# A nanobody against a DUF4279 domain-containing protein

The target is a DUF4279 domain-containing protein from Planococcaceae.

Target sequence: MEQTSFYTYIKLAGNDDFPLNEVTARLQIEPTEAWRVGDKVRPNSPLERFYTCWLYKIGPVKSLDVDDVLVPLYERFHSKVDSINALKEQYDLSVRIVVVIEIENGEKPALTIAPTFSQFASSMGAEIDIDLYAYAYSEVSHD

Starting nanobody, numbered sequentially along the chain: QVQLQESGGGLVQAGGSLRLSCAASGNISRFYAMGWYRQAPGKEREFVAAISIGGSARYADSVKGRFTISRDNAKNTVYLQMNSLKPEDTAVYYCASDELGYWGQGTQVTVSS

Backbone model:
Amino acid sequence: MEQTSFYTYIKLAGNDDFPLNEVTARLQIEPTEAWRVGDKVRPNSPLERFYTCWLYKIGPVKSLDVDDVLVPLYERFHSKVDSINALKEQYDLSVRIVVVIEIENGEKPALTIAPTFSQFASSMGAEIDIDLYAYAYSEVSHD
Amino acid sequence: QVQLQESGGGLVQAGGSLRLSCAASGNISRFYAMGWYRQAPGKEREFVAAISIGGSARYADSVKGRFTISRDNAKNTVYLQMNSLKPEDTAVYYCASDELGYWGQGTQVTVSS
């Protein structure tokens, strides 16, 4: 039976190209995904990235508690806020936090944003964007 | 899955204007950028314009000053205002999301001399 899951990511993005290796060096965190404006989205596609992005993803985690991904994200980045804000100012970047929730079989998670996490996001001017998917119930018997 | 549907194409005289729309079937506010490509007969698809979530826009040199891209995240829609159209702007115009990795089906723009 599929289980409800979460993942989250923090994204530093800029319209213009900016040095991804400098972001990594200043944060001392390797991104889980990164691309530059003009990179092909796929090897055989003419579609190119519209922007440059440094991204760090936590999960996916099978859970009904959003803190299973929010707490690890906070722990990784809370000490990096000043560096992120310096990069943001220097390169005119946006910072976003996205939480993806994949609900299975009607098992709804509790979704609470603790004050500590909301202060963390606010300190970087980062929106918290919640992306919810509710999937159909499994046809496997519930007996 | 998000689907993209372009509209607003048509036949217009040189010097005229058209406004293209791209309706998305889902929330586009999480996408940092959305954009437009075009493909003229016998040519490869080429970049036209992109707009970031914050409203900053990029344009191909061939359309700068004539085209304006905008987005309305509340309506899940991206627009391309095309002014001072030239015959060389004749193409199928595609709305694109680099995060989705897809294009819409396209809308034909034909500029007569």
């Amino acid at each position: 039976m599929e289980q409800t899951s979460f993942y989250t990511y923090i994204k530093l993005a800029g319209n213009d190209d900016f040095p991804l290796n400098e972001v990594t060096a200043r944060l001392q965190i390797e991104p889980t995904e990164a691309w530059r404006v003009g990179d092909k989205v796929r090897p055989n596609s003419p579609l190119e990235r519209f922007y440059t992005c440094w991204l760090y993803k936590i999960g996916p985690v099978k859970s009904l508690d959003v803190d299973d991904v929010l707490v690890p994200l906070y722990e990784r980045f809370h000490s990096k806020v000043d560096s992120i804000n310096a990069l943001k100012e220097q390169y005119d970047l946006s910072v976003r936090i996205v939480v993806v929730i994949e609900i299975e079989n009607g098992e709804k998670p509790a979704l609470t944003i603790a004050p500590t996490f909301s202060q963390f996001a606010s300190s970087m001017g980062a929106e918290i964007d919640i992306d919810l998917y509710a999937y159909a119930y499994s046809e496997v018997s519930h007996d | 899955q998000v689907q993209l549907q372009e509209s607003g194409g048509g036949l217009v005289q040189a010097g005229g204007s058209l406004r293209l729309s791209c309706a998305a079937s889902g929330n586009i506010s999480r996408f940092y950028a959305m954009g437009w490509y075009r493909q003229a007969p016998g040519k490869e698809r080429e970049f036209v314009a992109a707009i970031s979530i914050g409203g900053s826009a990029r344009y191909a040199d061939s359309v700068k000053g004539r085209f304006t891209i905008s987005r309305d995240n509340a309506k899940n829609t991206v627009y391309l205002q095309m002014n001072s159209l030239k015959p060389e702007d004749t193409a199928v115009y595609y709305c694109a999301s680099d995060e989705l990795g897809y294009w819409g089906q396209g809308t034909q723009v034909t500029v007569s001399s």

Every structure and every verdict on binding here comes from computation, not measurement.

## CDR2 and the surroundings of target F50

The first step is A57V+R58E, and the complex seems more loosely bound in prediction. In the starting design, our reference for now, binder A57 only grazes target N15, while R58 hydrogen-bonds to the backbone of target F50. Glutamate cannot donate that bond and reverses the charge, which may explain the decline. The variant has no reliable modelled pose in which to check this, and the reference stands.

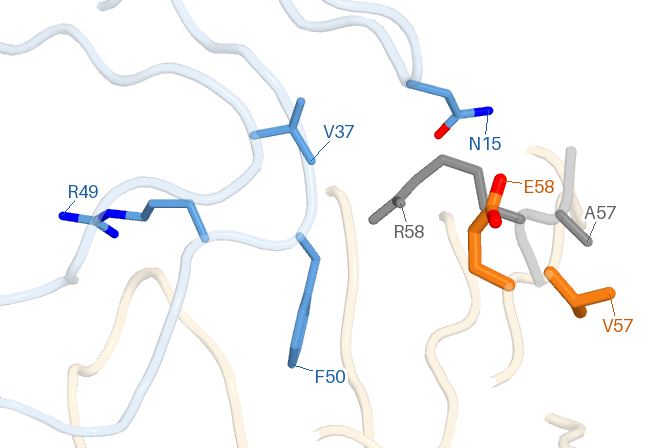
A57V+R58E near target N15 and F50, with old side chains gray, new ones orange and target residues blue. These views use one predicted model apiece and draw its polar contacts as dashes; the discussion ignores those that don't recur across predictions.

For G35R+S52D, the predicted effect is a large drop in affinity. Binder G35 in CDR1 lies at the edge of target F50, and S52 in CDR2 brushes target N15. Arginine may simply not fit where glycine sat, but the variant cannot be placed with confidence and either mutation could be responsible.

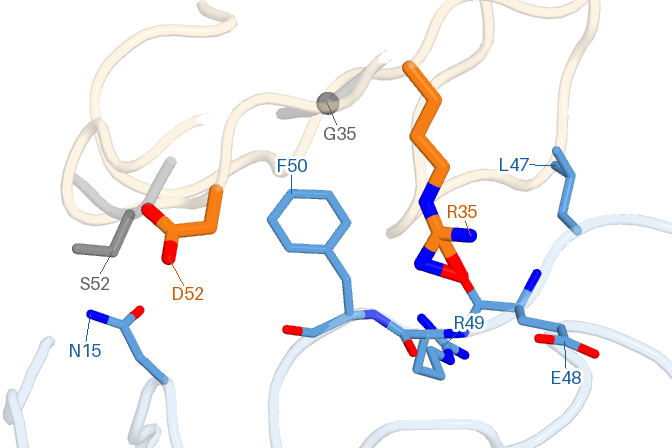
G35R+S52D near target N15, L47 and F50.

If the binder carries A50I+E99K, it is expected to bind much less strongly. Binder A50 rests against target F50. In CDR3, E99 forms a salt bridge with target K11 and hydrogen-bonds to target Y51. No dependable pose emerges, but lysine would put like charges where that salt bridge was, a plausible cost whatever the isoleucine does.

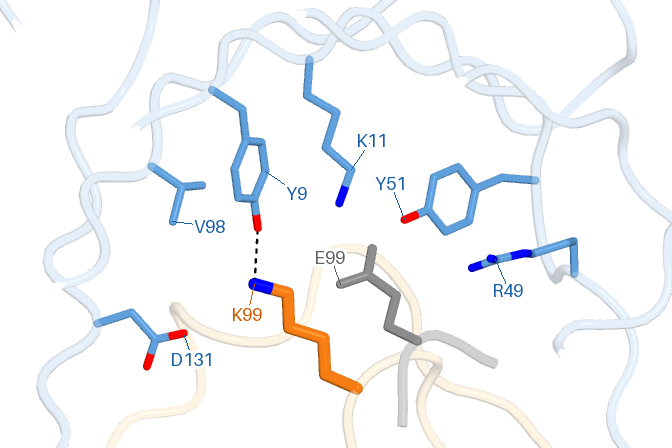
E99K near target Y9, K11 and Y51.

A50K+R58K likely makes a tighter binder than the reference, by prediction. Binder K50 keeps alanine's contact with target F50 and adds a hydrogen bond to its backbone. K58 gives up arginine's bond to that residue and has no stable partner. Lysine seems to suit position 50 because its chain can lie along a ring while its amine reaches a carbonyl. CDR1 also gains hydrogen bonds to target K11, D129 and I130, so the benefit may not be purely local. This design becomes the reference.

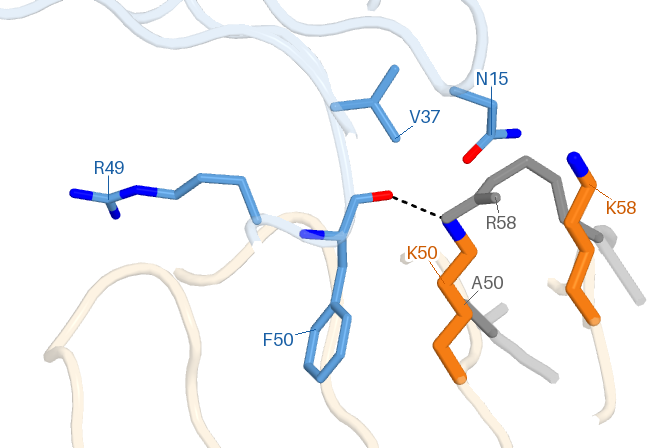
A50K+R58K near target N15, R49 and F50.

## CDR1 and the target's strands

With R30F+E99V, predicted affinity appears far lower than that of the reference. Binder R30 lies against target V98 and D131, with a salt bridge to D131 and a hydrogen bond to Y9. Binder E99 bonds to target Y9, K11 and Y51. Neither replacement side chain can make these polar contacts, and the pose becomes uncertain. The two effects cannot be separated, though position 99 has again lost its acid.

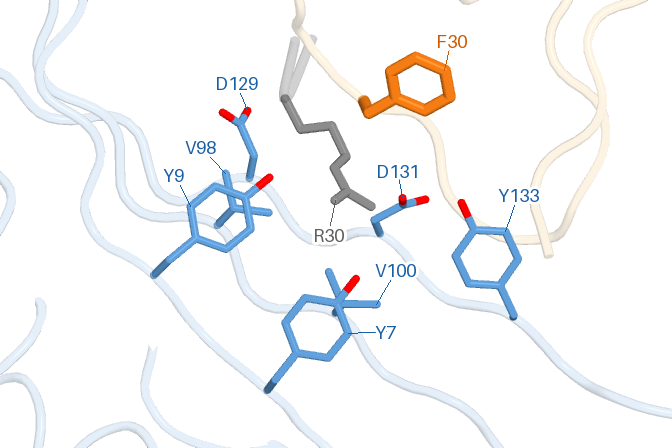
R30F, laid onto the earlier design's pose, near target Y9, V98 and D131.

With Y32F+A33Y, the modelled complex seems more tightly bound. Binder F32 keeps the tyrosine's packing against target A13, G14, N15, Y51 and S94 but loses its hydrogen bonds to N15. Next door, binder Y33 touches target F50 and Y51 as alanine did, and now bonds to N15 itself. In effect the hydroxyl moves along by one residue, and a second ring joins an aromatic patch, which may account for the gain. Both mutations enter the reference.

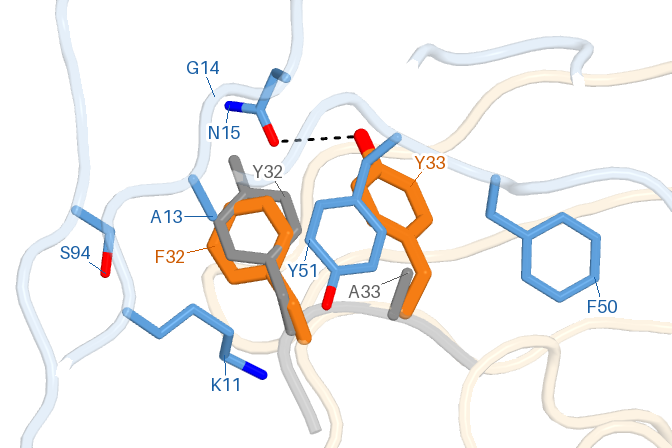
Y32F+A33Y near target A13, N15, F50 and Y51.

The prediction for Y33L+S52P is strongly affinity-reducing. Leucine has neither the ring that binder Y33 sets against target F50 and Y51 nor the hydroxyl it offers N15. Binder S52 makes little contact, but proline could distort CDR2. Without a trustworthy pose, both explanations remain guesses.

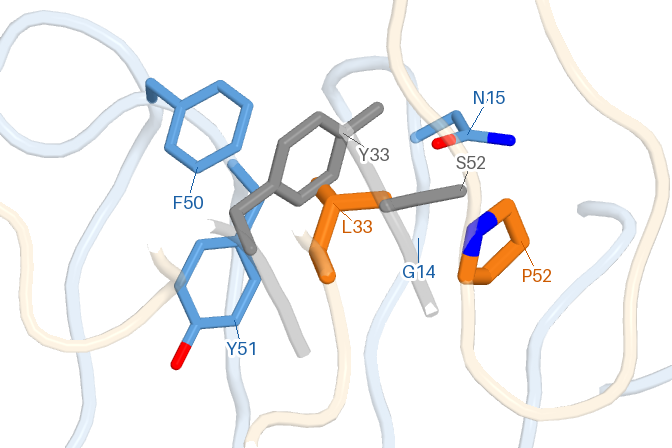
Y33L+S52P near target N15, F50 and Y51.

Given S29H+Y33L, the binder is expected to hold the target much less strongly. Binder L33 still touches target N15, F50 and Y51, but the hydrogen bond is gone. Binder H29 merely leans on target D129, whereas serine bonded to it and, through the backbone, to target R96. The pose shifts, and binder R30 loses its packing on target V98 and D131. Leucine at 33 has now fared badly with two different partners, which suggests that hydrophobic contact alone cannot replace the tyrosine.

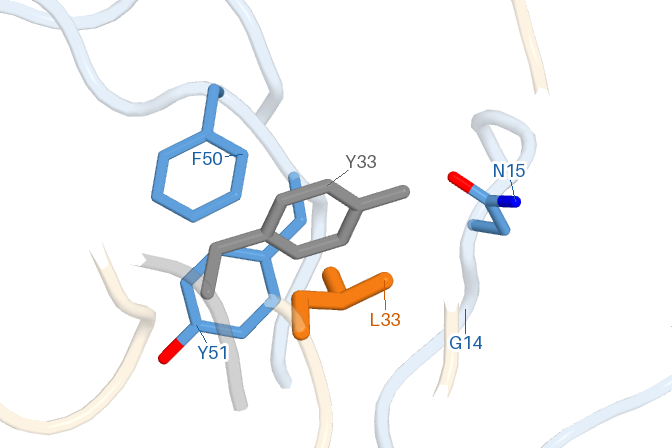
Y33L near target N15, F50 and Y51.

## CDR3 and the contacts around target N15

S29A+D98T likely gives a far looser binder in the model. Binder A29 keeps the backbone bond to target R96 but has no hydroxyl for D129. In CDR3, D98 sits against target R49, F50 and Y51 and hydrogen-bonds to the F50 backbone. T98 keeps a backbone bond to R49 and touches V41, L47 and E48 as well, but loses Y51 and the bond to F50. The wider packing apparently does not make up for the lost hydrogen bonds.

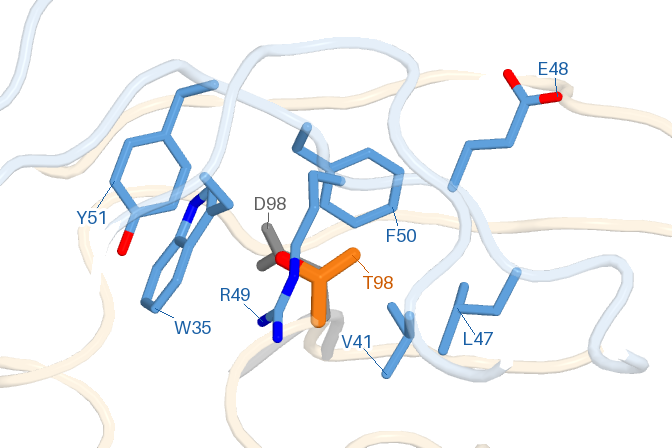
D98T near target L47, R49, F50 and Y51.

The F31Y+G54D variant's computed affinity seems higher than that of the reference. Neither original residue has a lasting contact, and the new ones only skim the surface: binder Y31 at target K11, and D54 at target N15. These contacts do little to explain the gain. Elsewhere, binder R30 adds hydrogen bonds to target Y7 and Y9, and K58 to the N15 backbone, so the loops may be settling differently. The pair is carried forward.

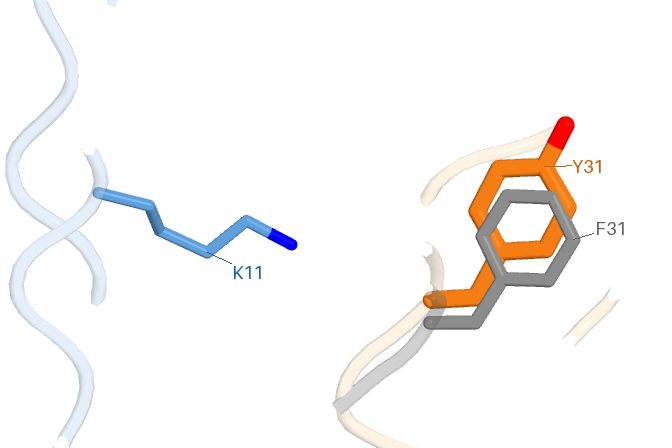
F31Y near target K11.

With F32Y+I53F, the predicted complex seems more loosely bound. The restored tyrosine at binder position 32 bonds to the backbone of target N15 but no longer touches S94. In CDR2, F53 lies against target S94 and R96, where isoleucine only grazed R96. Meanwhile binder R30 gains a backbone bond to R96 but loses its bonds to target Y7, Y9 and K11. The local additions may come at the price of displacing CDR1.

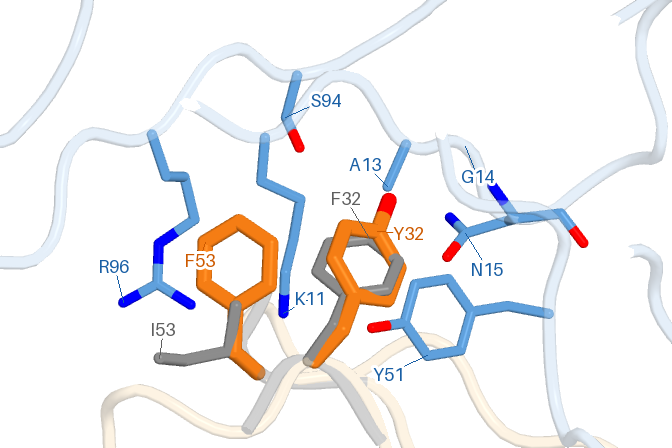
F32Y+I53F near target A13, N15, S94 and R96.

F32Y+G101T is predicted to reduce affinity sharply. Binder Y32 again bonds to target N15. In CDR3, T101 loses the backbone hydrogen bond that glycine made to target R42, and binder W103 comes away from target P46. Glycine may allow a backbone shape that threonine resists. Both returns to tyrosine at 32 accompany a decline, which favors phenylalanine without proving the point.

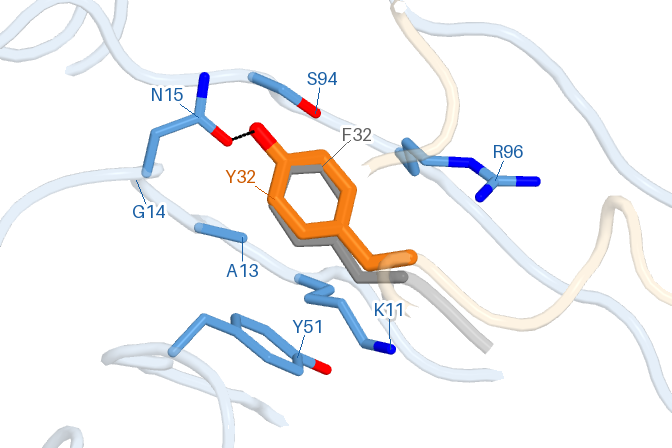
F32Y near target A13, N15, Y51 and S94.

## The F50 loop and the rim of the interface

If the reference takes K50W+G101R, it is expected to bind far less strongly. Tryptophan is probably too bulky to reproduce binder K50's contact with the target F50 backbone. Arginine at 101 replaces the flexible glycine and brings a positive charge toward target R42. Either could be harmful, and the model finds no convincing arrangement.

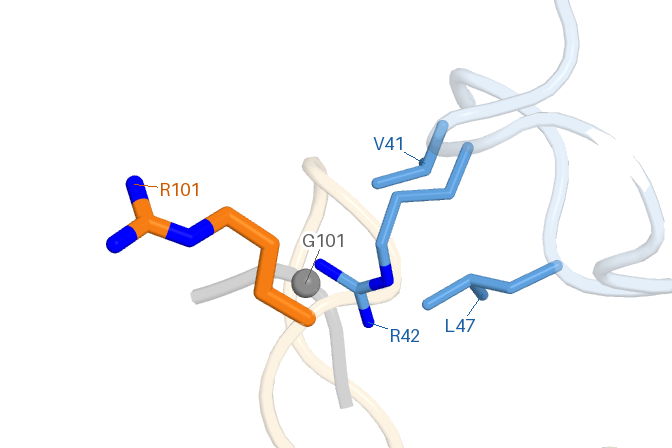
G101R, laid onto the earlier design's pose, near target V41, R42 and L47.

S56A+D98N likely makes a much looser binder, as predicted against the reference. Binder position 56 brushes target N15 before and after. N98 keeps the bonds to target R49 and F50 and adds one to the E48 backbone, but loses contact with Y51. In CDR1, binder N27 and S29 let go of target D129, and S29 also of R96. Both replacements for D98 lose its charge and its Y51 contact, so these may matter even when the shape is preserved.

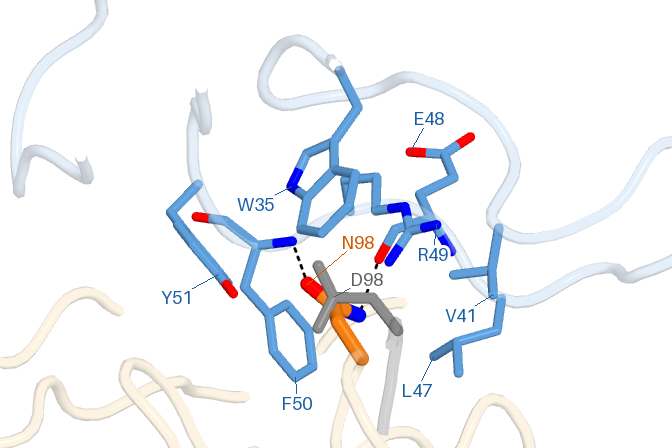
D98N near target E48, R49, F50 and Y51.

For G35Q+Y102H, modelled affinity seems far below that of the reference. Binder G35 is just within reach of target F50, and Y102 of target R42 and L47. The variant has no well-defined pose, and such light contacts explain little. Still, glutamine, like arginine earlier, puts a long side chain at 35, where there may be no room.

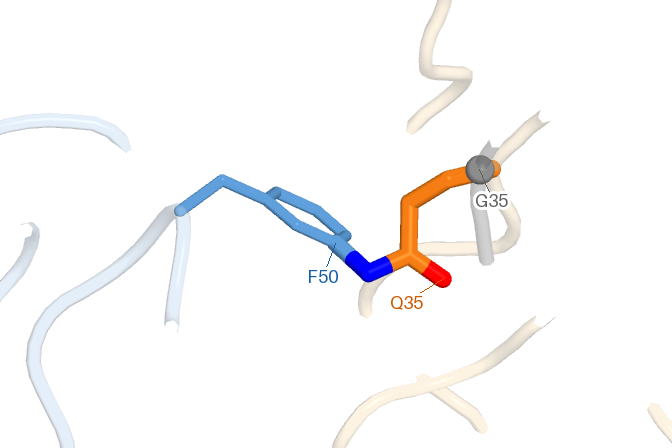
G35Q near target F50.

With N27W+K58H, the computed complex seems more loosely bound. Binder N27 in CDR1 hydrogen-bonds to target D129 and touches D131. Binder K58 now bonds to the target N15 backbone and forms a salt bridge with D16. Neither replacement holds any lasting contact, and binder S29 also loses its bond to D129. Histidine is shorter than lysine and mostly uncharged, so it probably suits D16 poorly.

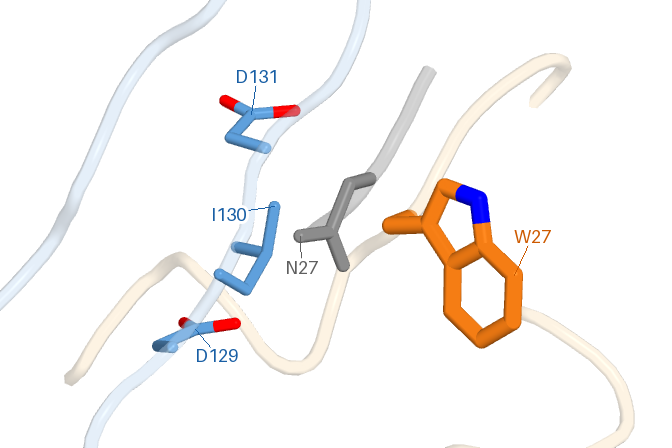
N27W near target D129, I130 and D131.

R30V+Y102T is predicted to enhance affinity. Binder V30 gives up arginine's salt bridge with target D131 and its bonds to Y7, Y9 and D129. It keeps the backbone bond to target K11 and the packing on V98 and D131. Binder T102, like the tyrosine, only grazes target R42 and L47. The contacts do not explain the gain, but they suggest the salt bridge is dispensable and that compact packing suffices at 30. This design becomes the reference.

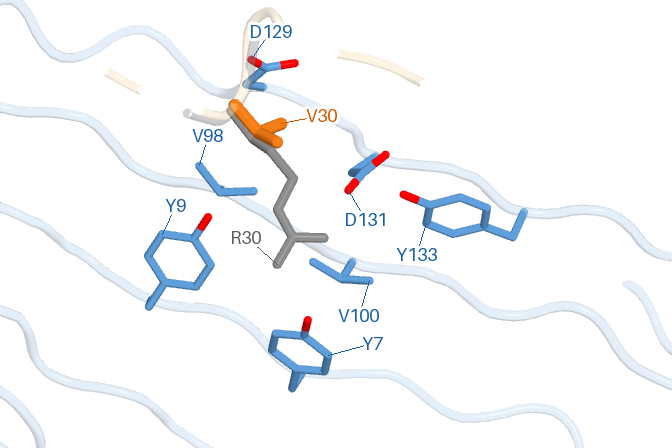
R30V near target Y9, V98, D129 and D131.

## What this target wants from a binder

The best design carries R30V+F31Y+Y32F+A33Y+A50K+G54D+R58K+Y102T. It has a confidently modelled interface and is predicted to bind far better than the starting nanobody.

Final sequence: QVQLQESGGGLVQAGGSLRLSCAASGNISVYFYMGWYRQAPGKEREFVAKISIDGSAKYADSVKGRFTISRDNAKNTVYLQMNSLKPEDTAVYYCASDELGTWGQGTQVTVSS

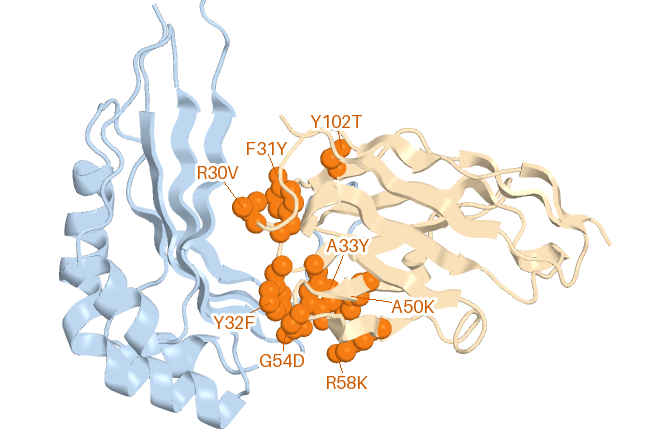
The whole final complex, with the target pale blue, the binder pale orange and side chains that differ from the start as orange spheres.

Mutations were always tested in pairs, so preferences at single positions are inferences. The predictions favor a binder that surrounds target F50 and Y51. That means tyrosine at binder 33, offering a ring and a hydroxyl for target N15, with phenylalanine beside it at 32. Lysine at 50 and aspartate at 98 bond to the F50 backbone, while framework Y37, F47 and W103 cover the target's loop from P46 to F50.

Around this core, the predictions favor an acid at binder 99 for target K11 and lysine at 58 for target N15 and D16. Along the target's strands, they favor serine at 29 for D129 and a compact valine at 30 against V98. Binder Y31, D54 and T102 arrive in improved designs, but their individual roles are unclear.

The predictions argue against replacing the binder's glycines at 35 and 101, removing the acids at 98 and 99, or losing the positive charge at 58. They also disfavor leucine at 33, isoleucine or tryptophan at 50, and large rings at 27, 29 or 30.